Substitutions in a minibinder against a phage terminase

A tryptophan stands out from a helix of the target, a phage terminase from Gammaproteobacteria, next to the leucines and valine of a hydrophobic patch. The sequence used here may be just one domain of the protein, and the binder has 63 residues.

Target: MPHKFKAYIAGFGSGKTWVGCGGICKGIWEHPSINQGYFAPTYPQIRDIFYPTVEEVAADWGLNVKINEGNKEVHFYYGRQYRGTTICRSMEKPQTIVGFKIGNALVDELDILPKEKARTAWRKIIARMRYKIDGLRNGIDVTTTPEGFKICLRAVC

Starting binder: MKLIITFPISPWTVDKVDKNGKAKLTDKMIKYLSDRFGISEDKLRKAIAVQDKDGNFTATIYQ

Folding the sequences together gives this model.
């Protein structure tokens, strides 16, 4: 975990998202050839919280980002070297969680969704977890409550 | 399918931890996991969470 706790509190509306972005950046360094996923209840949460948070956290990890809002993708670079992509989708529109493959994911604020929508988004997210690479944990980090604890789920077939 | 669930110790997540680092999920945790992920409550009641080297708990659910 990064040792930027004071900056984390000062630069961030939710500590859970900031910590989750550290996990995304760790994945970019460890497995640059895979896509990762970021899932939040709504697109404004992606736009207004995730994009600025991941840009700030990436800088701490020595990475630059380019945000493609049209494709809802965050592209990570080390200098001019492309390192990987985080694919972003809203869980209120779970029908958009199709047509891509991811190796790790961050699921933010799942508690906000109605029960059946949460279950639907979850099923679609795990269906996208299709990389099989040594050392890749294929984990889904989920923020669970405002109290800030986090769970990680792995689905193994 | 096997689900592997890792989470921190908390009065909210696990009941009393035994001497071997094993605990049952609380009713609140069972309800939460069932509601959000569709995991069977019966399987969650039967599950045993085991504490790892980092102090977190892992429960394995077979579907």
């Amino acid at each position: 975990m990064p040792h930027k706790f004071k900056a984390y509190i000062a630069g961030f509306g939710s500590g859970k998202t900031w910590v989750g972005c550290g996990g995304i950046c760790k994945g970019i360094w460890e497995h640059p050839s895979i896509n990762q996923g970021y899932f939040a209840p709504t697109y404004p949460q992606i736009r207004d919280i995730f994009y600025p948070t991941v840009e700030e956290v990436a800088a701490d990890w020595g990475l630059n980002v380019k945000i493609n809002e049209g494709n809802k993708e965050v592209h990570f670079y080390y200098g001019r070297q492309y390192r990987g992509t985080t694919i972003c989708r809203s869980m209120e529109k779970p029908q958009t969680i199709v047509g891509f493959k991811i190796g790790n994911a961050l699921v933010d604020e799942l508690d906000i969704l109605p029960k059946e929508k949460a279950r639907t988004a979850w099923r679609k997210i795990i269906a996208r977890m299709r990389y099989k690479i040594d050392g890749l944990r294929n984990g889904i980090d989920v923020t669970t409550t405002p109290e800030g604890f986090k769970i990680c789920l792995r689905a193994v077939c | 399918m096997k689900l592997i669930i890792t989470f921190p110790i908390s009065p909210w997540t696990v009941d009393k931890v035994d001497k071997n680092g094993k605990a049952k999920l609380t009713d609140k945790m069972i309800k939460y996991l069932s509601d959000r992920f569709g995991i069977s409550e019966d399987k969650l009641r039967k599950a045993i969470a085991v504490q790892d080297k980092d102090g977190n708990f892992t429960a394995t659910i077979y579907q």

Every structure and binding change below comes from computation, and none has been observed in an experiment.

At the start, the binder's first strand pairs with the target strand running from Ile151 to Val156. A binder loop covers target Phe149, and a binder helix sets Phe37 against the patch around that tryptophan, Trp122. Each round is built on and compared with the baseline, the best design so far.

Round 1 tries p.Ile4Leu, and the predicted effect is negative. Binder Ile4 forms a backbone hydrogen bond with target Arg154 and rests against that residue. With leucine, the model finds no reliable placement for the binder. Leucine could make the same backbone bond, so the loss may reflect isoleucine's stronger preference for strands.

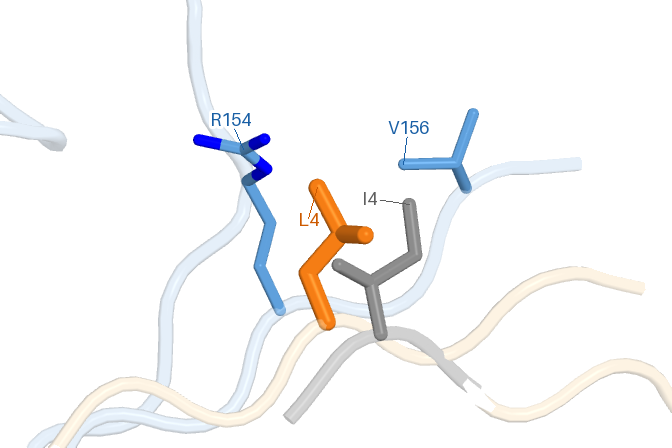
p.Ile4Leu near target Arg154 and Val156, with the old side chain in gray, the new one in orange and target residues in blue. Dashes in these pictures mark polar contacts in a single prediction; a bond that most other predictions lack is treated as absent in the text.

In round 2, p.Pro8Trp/p.Ser34Gly is predicted to bind far worse. Binder Pro8 lies against target Phe149, and the backbone of binder Ser34 hydrogen-bonds to target Arg119. The variant has no dependable pose. Losing proline could loosen the loop and adding glycine could destabilize the helix, but this round cannot separate the two.

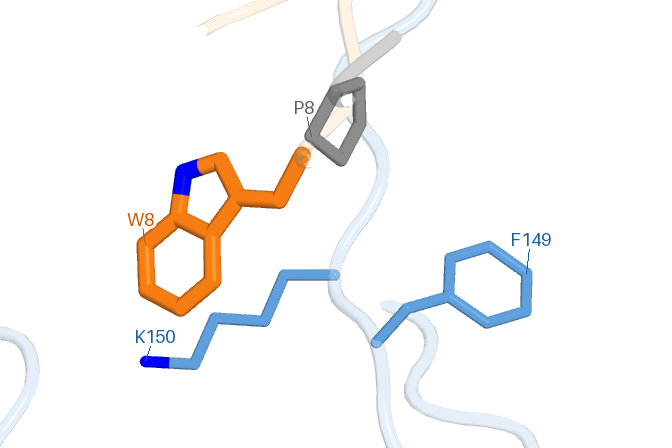
p.Pro8Trp beside target Phe149 and Lys150.

Round 3, p.Phe37Tyr, is expected to hurt. Binder Phe37 nestles among target Leu110, Trp122, Val142, Ile151 and Leu153, and the tyrosine variant cannot be placed with confidence. The only addition is a hydroxyl, which probably lacks room or a hydrogen-bonding partner in this greasy pocket.

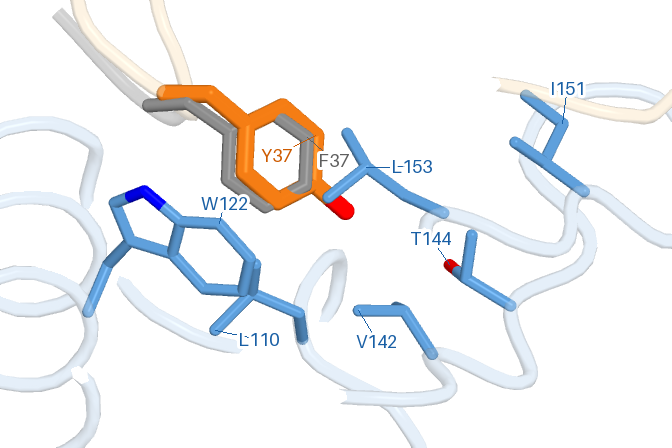
p.Phe37Tyr among target Leu110, Trp122, Val142, Thr144, Ile151 and Leu153.

With p.Phe37Trp in round 4, the predicted effect is strongly negative. The same hydrophobic contacts are at stake, and again no trustworthy complex emerges. Taken with tyrosine, this suggests that phenylalanine already fills the pocket and that anything larger fits poorly.

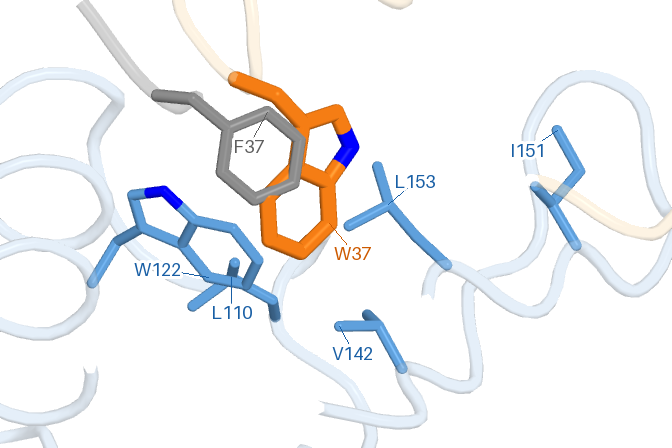
p.Phe37Trp among target Leu110, Trp122, Val142, Ile151 and Leu153.

Round 5 brings p.Leu3Pro/p.Ile5Met, which is expected to hurt badly. In the baseline, binder Leu3 touches target Ala155 and binder Ile5 touches target Leu153; the variant's position is uncertain. Proline lacks an amide hydrogen and distorts strands, making it a plausible culprit, although the methionine is not tested alone.

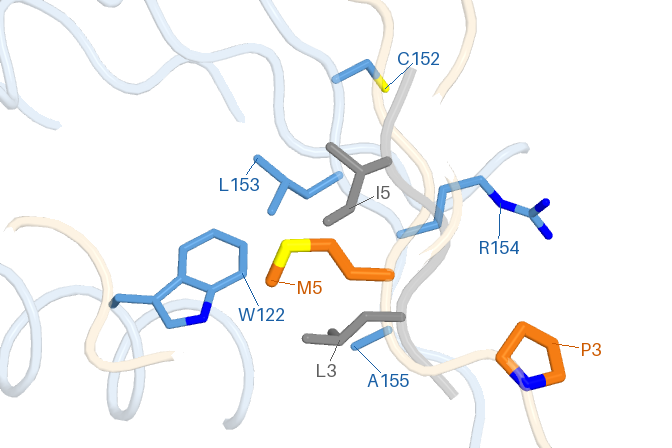
p.Leu3Pro/p.Ile5Met laid onto the earlier design's pose, near target Trp122 and Cys152 through Ala155.

Round 6 tests p.Pro8Trp by itself, and the variant is predicted to bind worse. No convincing pose replaces the one in which the binder's proline meets target Phe149. A compact, rigid ring seems to suit this loop better than a bulky indole. The drop is smaller than in round 2, suggesting that p.Ser34Gly adds a cost of its own there.

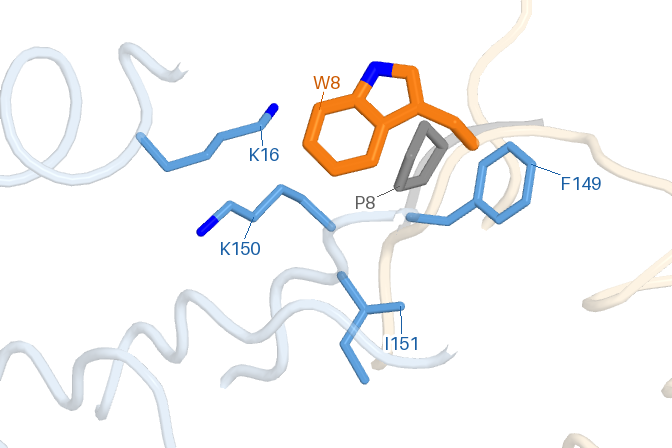
p.Pro8Trp with target Lys16, Phe149, Lys150 and Ile151.

For p.Leu3Tyr, in round 7, the predicted effect is positive. Where the leucine reaches only target Ala155, the tyrosine also reaches Leu153, so its broad ring may cover the strand's hydrophobic face more fully. Elsewhere, binder Met1 gains contact with target Cys157, binder Trp12 with target Pro146, and binder Met29 with target Ile151. Binder Ile4 stops leaning on target Arg154, and binder Tyr32 parts from target Asp111. Some of the benefit may come from this wider resettling. The variant becomes the baseline.

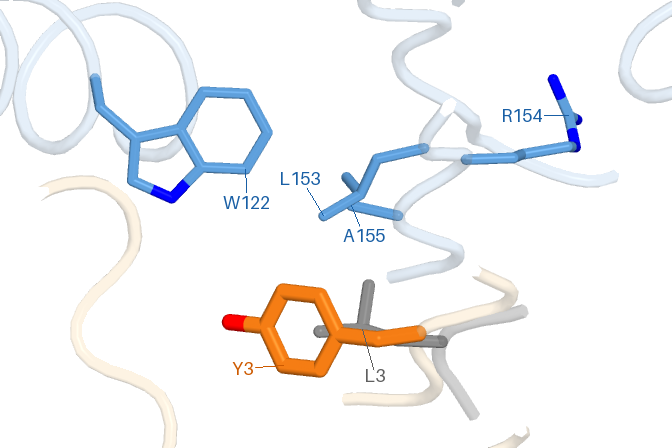
p.Leu3Tyr with the old binder laid onto the new pose, near target Trp122, Leu153, Arg154 and Ala155.

Round 8 combines p.Ile5Ala/p.Tyr32Phe and is predicted to bind better. Binder Ile5 sits against target Leu153, whereas alanine only grazes Cys152 and Leu153. At binder position 32, phenylalanine gives up the tyrosine's hydrogen bond to target Thr144, stays in contact with Thr144, Pro146 and Ile151, and adds Asp111. Less crowding along the strand or a better-seated ring could explain the gain, and neither substitution can take sole credit. Both are carried forward.

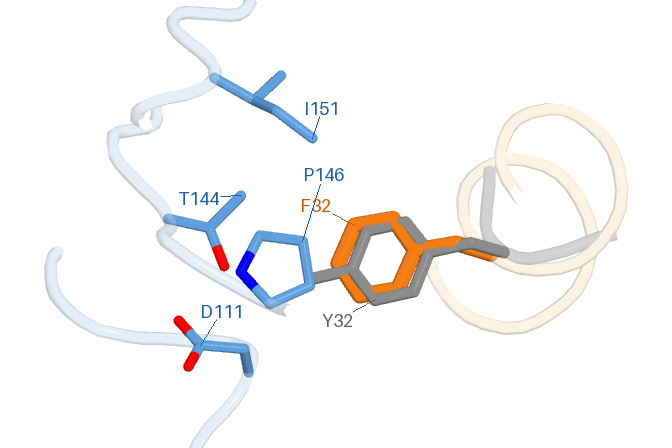
p.Tyr32Phe among target Asp111, Thr144, Pro146 and Ile151.

In round 9, p.Thr6Lys leaves predicted binding essentially unchanged. Binder residue 6 hydrogen-bonds to target Cys152 backbone to backbone, and lysine does this as threonine does, which may explain the tolerance. A bond also appears between the backbone of binder Phe37 and target Trp122, without evident benefit. The baseline keeps threonine.

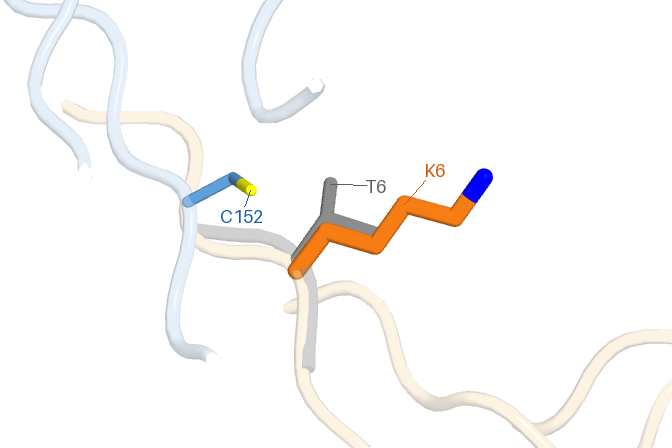
p.Thr6Lys next to target Cys152.

Round 10 introduces p.Phe7Asp, with a large negative predicted effect. Binder Phe7 lies against target Ile151, and the model cannot settle on a complex once it is replaced. Aspartate removes a broad nonpolar surface and would put a charge beside a hydrocarbon side chain, probably at a heavy cost in lost hydration.

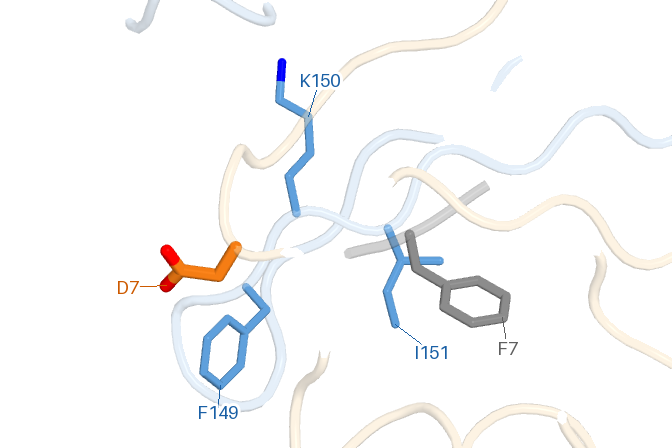
p.Phe7Asp laid onto the earlier design's pose, near target Phe149, Lys150 and Ile151.

The round 11 variant, p.Ala5Trp, is predicted to bind much worse. Tryptophan presses against target Leu153, which the alanine hardly reaches. Binder Tyr3 picks up target Trp122, and binder Trp12 gains a hydrogen bond to target Glu147 and contact with Ile151, while binder Pro8 leaves target Phe149. The large ring may force its neighbours into a strained arrangement, a reminder that added contact need not improve a design.

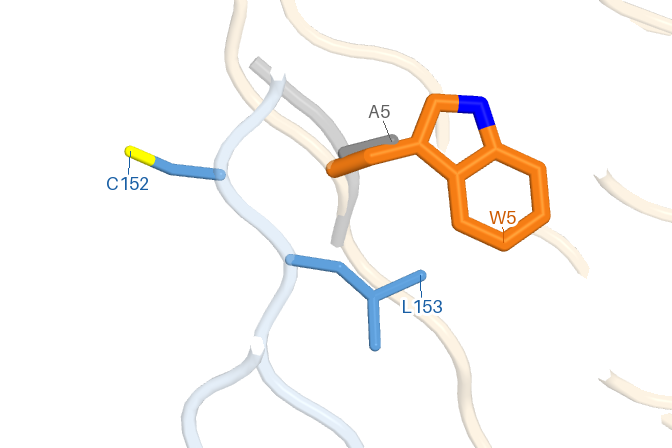
p.Ala5Trp beside target Cys152 and Leu153.

Round 12 makes p.Pro11Asp, which is expected to help. Neither residue at this binder loop position touches the target consistently. The bond from binder Phe37's backbone to target Trp122 appears again, but it brought no gain in round 9, so the contacts do not explain the result. An effect on the loop's shape or the binder's charge is possible. Asp11 joins the baseline.

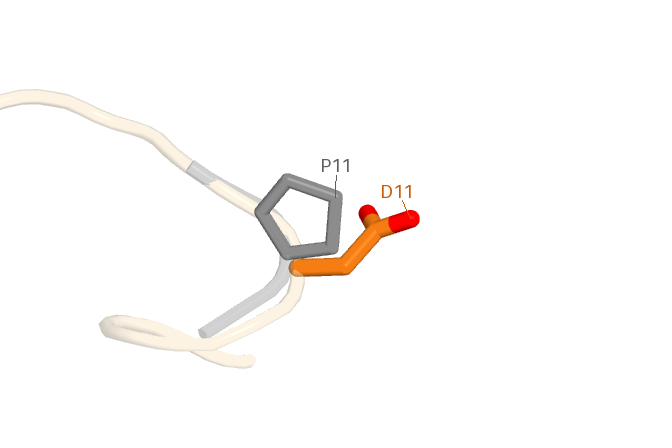
p.Pro11Asp, with no target residue close enough to be drawn.

For round 13, p.Lys2His, the predicted effect is negative. Binder residue 2 keeps its backbone hydrogen bond to target Val156, and histidine adds side-chain contact with that valine. Nothing in these contacts accounts for the decline, and the baseline retains lysine.

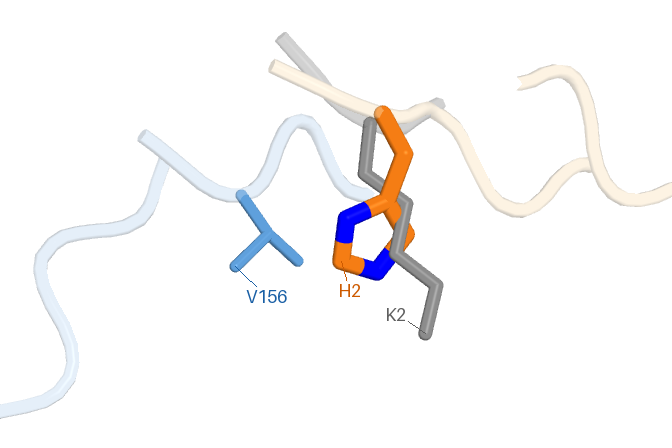
p.Lys2His alongside target Val156.

In round 14, p.Phe32Gln is expected to hurt severely. Binder Phe32 fits among target Asp111, Thr144, Pro146 and Ile151. The glutamine variant is modelled in a different pose, with residue 32 against target Trp18 and hydrogen-bonded to Asp60 and Trp61. Since both tyrosine and phenylalanine support the original pose, an aromatic ring here probably helps anchor the helix.

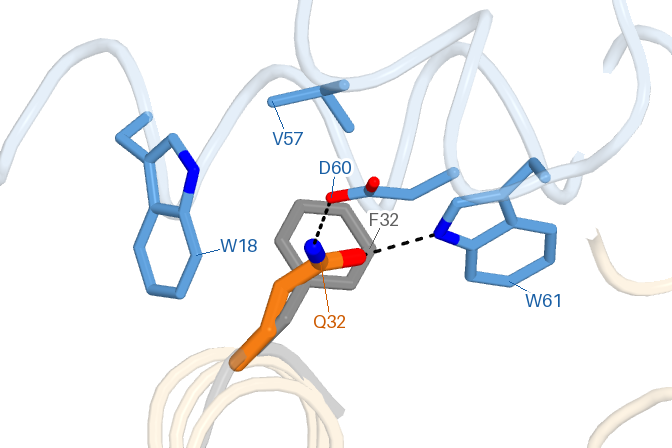
p.Phe32Gln with the old binder laid onto the new pose, near target Trp18, Val57, Asp60 and Trp61.

Round 15 pairs p.Met1Leu/p.Ile4Leu and is predicted to bind far worse. Binder residue 1 still touches target Ile126 and Cys157, and binder residue 4 still bonds to the backbone of target Arg154, so the contacts offer no explanation. Leucine at position 4 was also unfavorable in round 1, but on a different baseline, which leaves the share due to p.Met1Leu unknown.

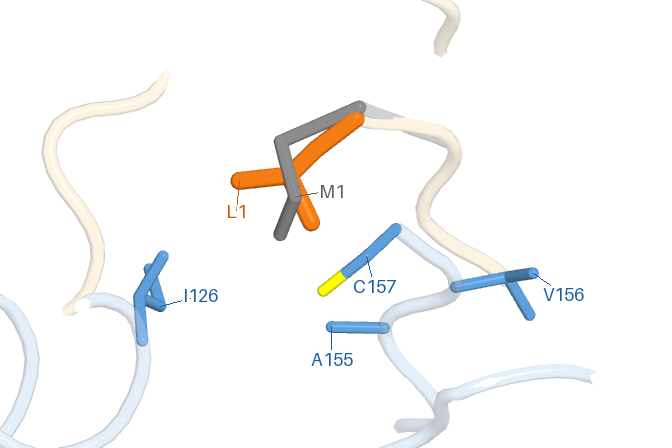
p.Met1Leu near target Ile126, Ala155, Val156 and Cys157.

With p.Tyr3His/p.Arg36Leu in round 16, the predicted effect is sharply negative. In the baseline, binder Tyr3 rests on target Ala155, while binder Arg36 hydrogen-bonds to the backbone of target Leu113 and lies along Lys115. The variant yields no credible pose. Leucine's side chain cannot donate that bond, and histidine is smaller and more polar than tyrosine, so either or both could be responsible.

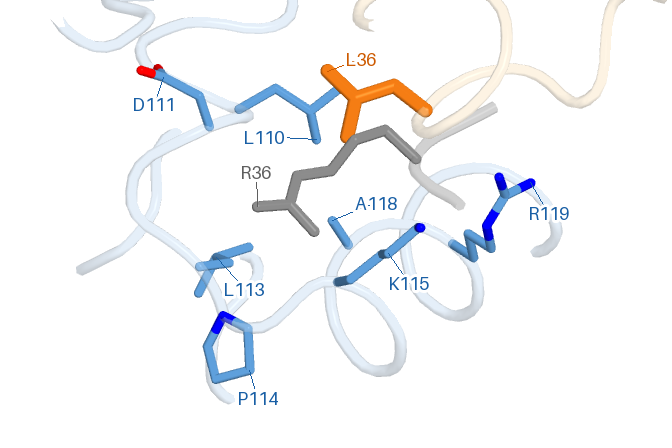
p.Arg36Leu near target Leu110, Asp111, Leu113, Lys115 and Arg119.

Round 17, p.Trp12Glu, is predicted to bind worse. Binder Trp12 spans target Pro146, Glu147 and Phe149. Glutamate holds on to Phe149 but brings its negative charge close to Glu147. Binder Lys28 forms a salt bridge with Glu147, while binder Pro8 loses target Phe149 and binder Phe37 loses its hydrogen bond to target Trp122. Repulsion and reduced nonpolar cover probably outweigh the new ion pair.

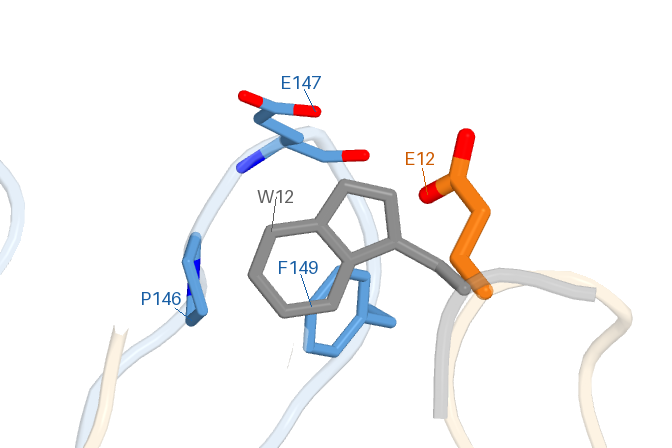
p.Trp12Glu facing target Pro146, Glu147 and Phe149.

Round 18 applies p.Pro8Val/p.Ser10Tyr, and the expected harm is large. Binder Pro8 sits on target Phe149, which binder Ser10 just brushes, and the variant cannot be positioned reliably. Every replacement of Pro8 has fared poorly, consistent with proline shaping the loop, though here a bulky tyrosine at position 10 could also be the cause.

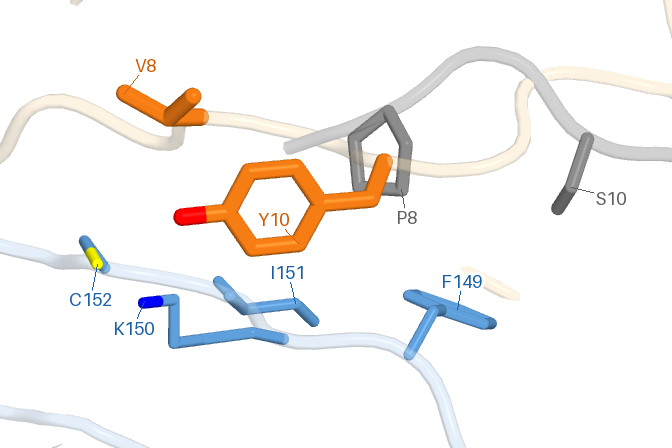
p.Pro8Val/p.Ser10Tyr laid onto the earlier design's pose, near target Phe149, Lys150, Ile151 and Cys152.

In round 19, p.Tyr3Glu is predicted to bind much worse. The binder loses the ring that covers target Ala155, and no well-defined complex remains. Leucine and tyrosine both support the pose, so the likely problem is a charged group on a hydrophobic stretch of the target.

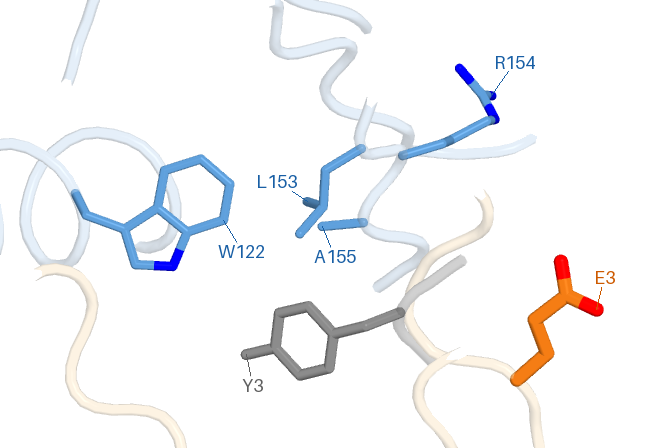
p.Tyr3Glu laid onto the earlier design's pose, near target Trp122, Leu153, Arg154 and Ala155.

The best design overall is the baseline set in round 12, carrying p.Leu3Tyr/p.Ile5Ala/p.Pro11Asp/p.Tyr32Phe. It is predicted to bind far better than the starting binder, and its interface is modelled with confidence, although binder Lys31 sits near the like-charged target Lys115.

Final binder: MKYIATFPISDWTVDKVDKNGKAKLTDKMIKFLSDRFGISEDKLRKAIAVQDKDGNFTATIYQ

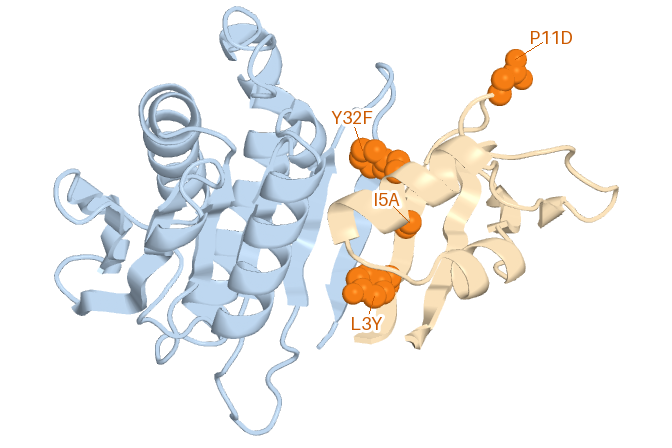
The whole final complex, with the target in pale blue, the binder in pale orange and the side chains that differ from the start as orange spheres.

For this target, the predictions favor a strand that pairs through binder positions 2, 4 and 6 with the backbone of target Val156, Arg154 and Cys152. Lysine is preferred to histidine at 2 and isoleucine to leucine at 4, while 6 accepts threonine or lysine. The intervening side chains do best with Met1 retained by target Ile126, tyrosine at 3 over target Ala155 and phenylalanine at 7 on target Ile151. Position 5 can be as small as alanine, though that gain came together with p.Tyr32Phe.

In the binder's loop, the predictions favor Pro8 and Trp12 around target Phe149 and, for unclear reasons, aspartate at 11. In its helix, they favor an aromatic ring at 32 by target Pro146 and Ile151, and phenylalanine at 37 in the Trp122 pocket. Arg36 appears worth keeping for its bond to the backbone of target Leu113, though it was never changed alone. The modelled results argue against acidic residues at binder positions 3, 7 and 12, glutamine at 32, tryptophan at 5 or 8, larger rings at 37 and, probably, proline within the pairing strand.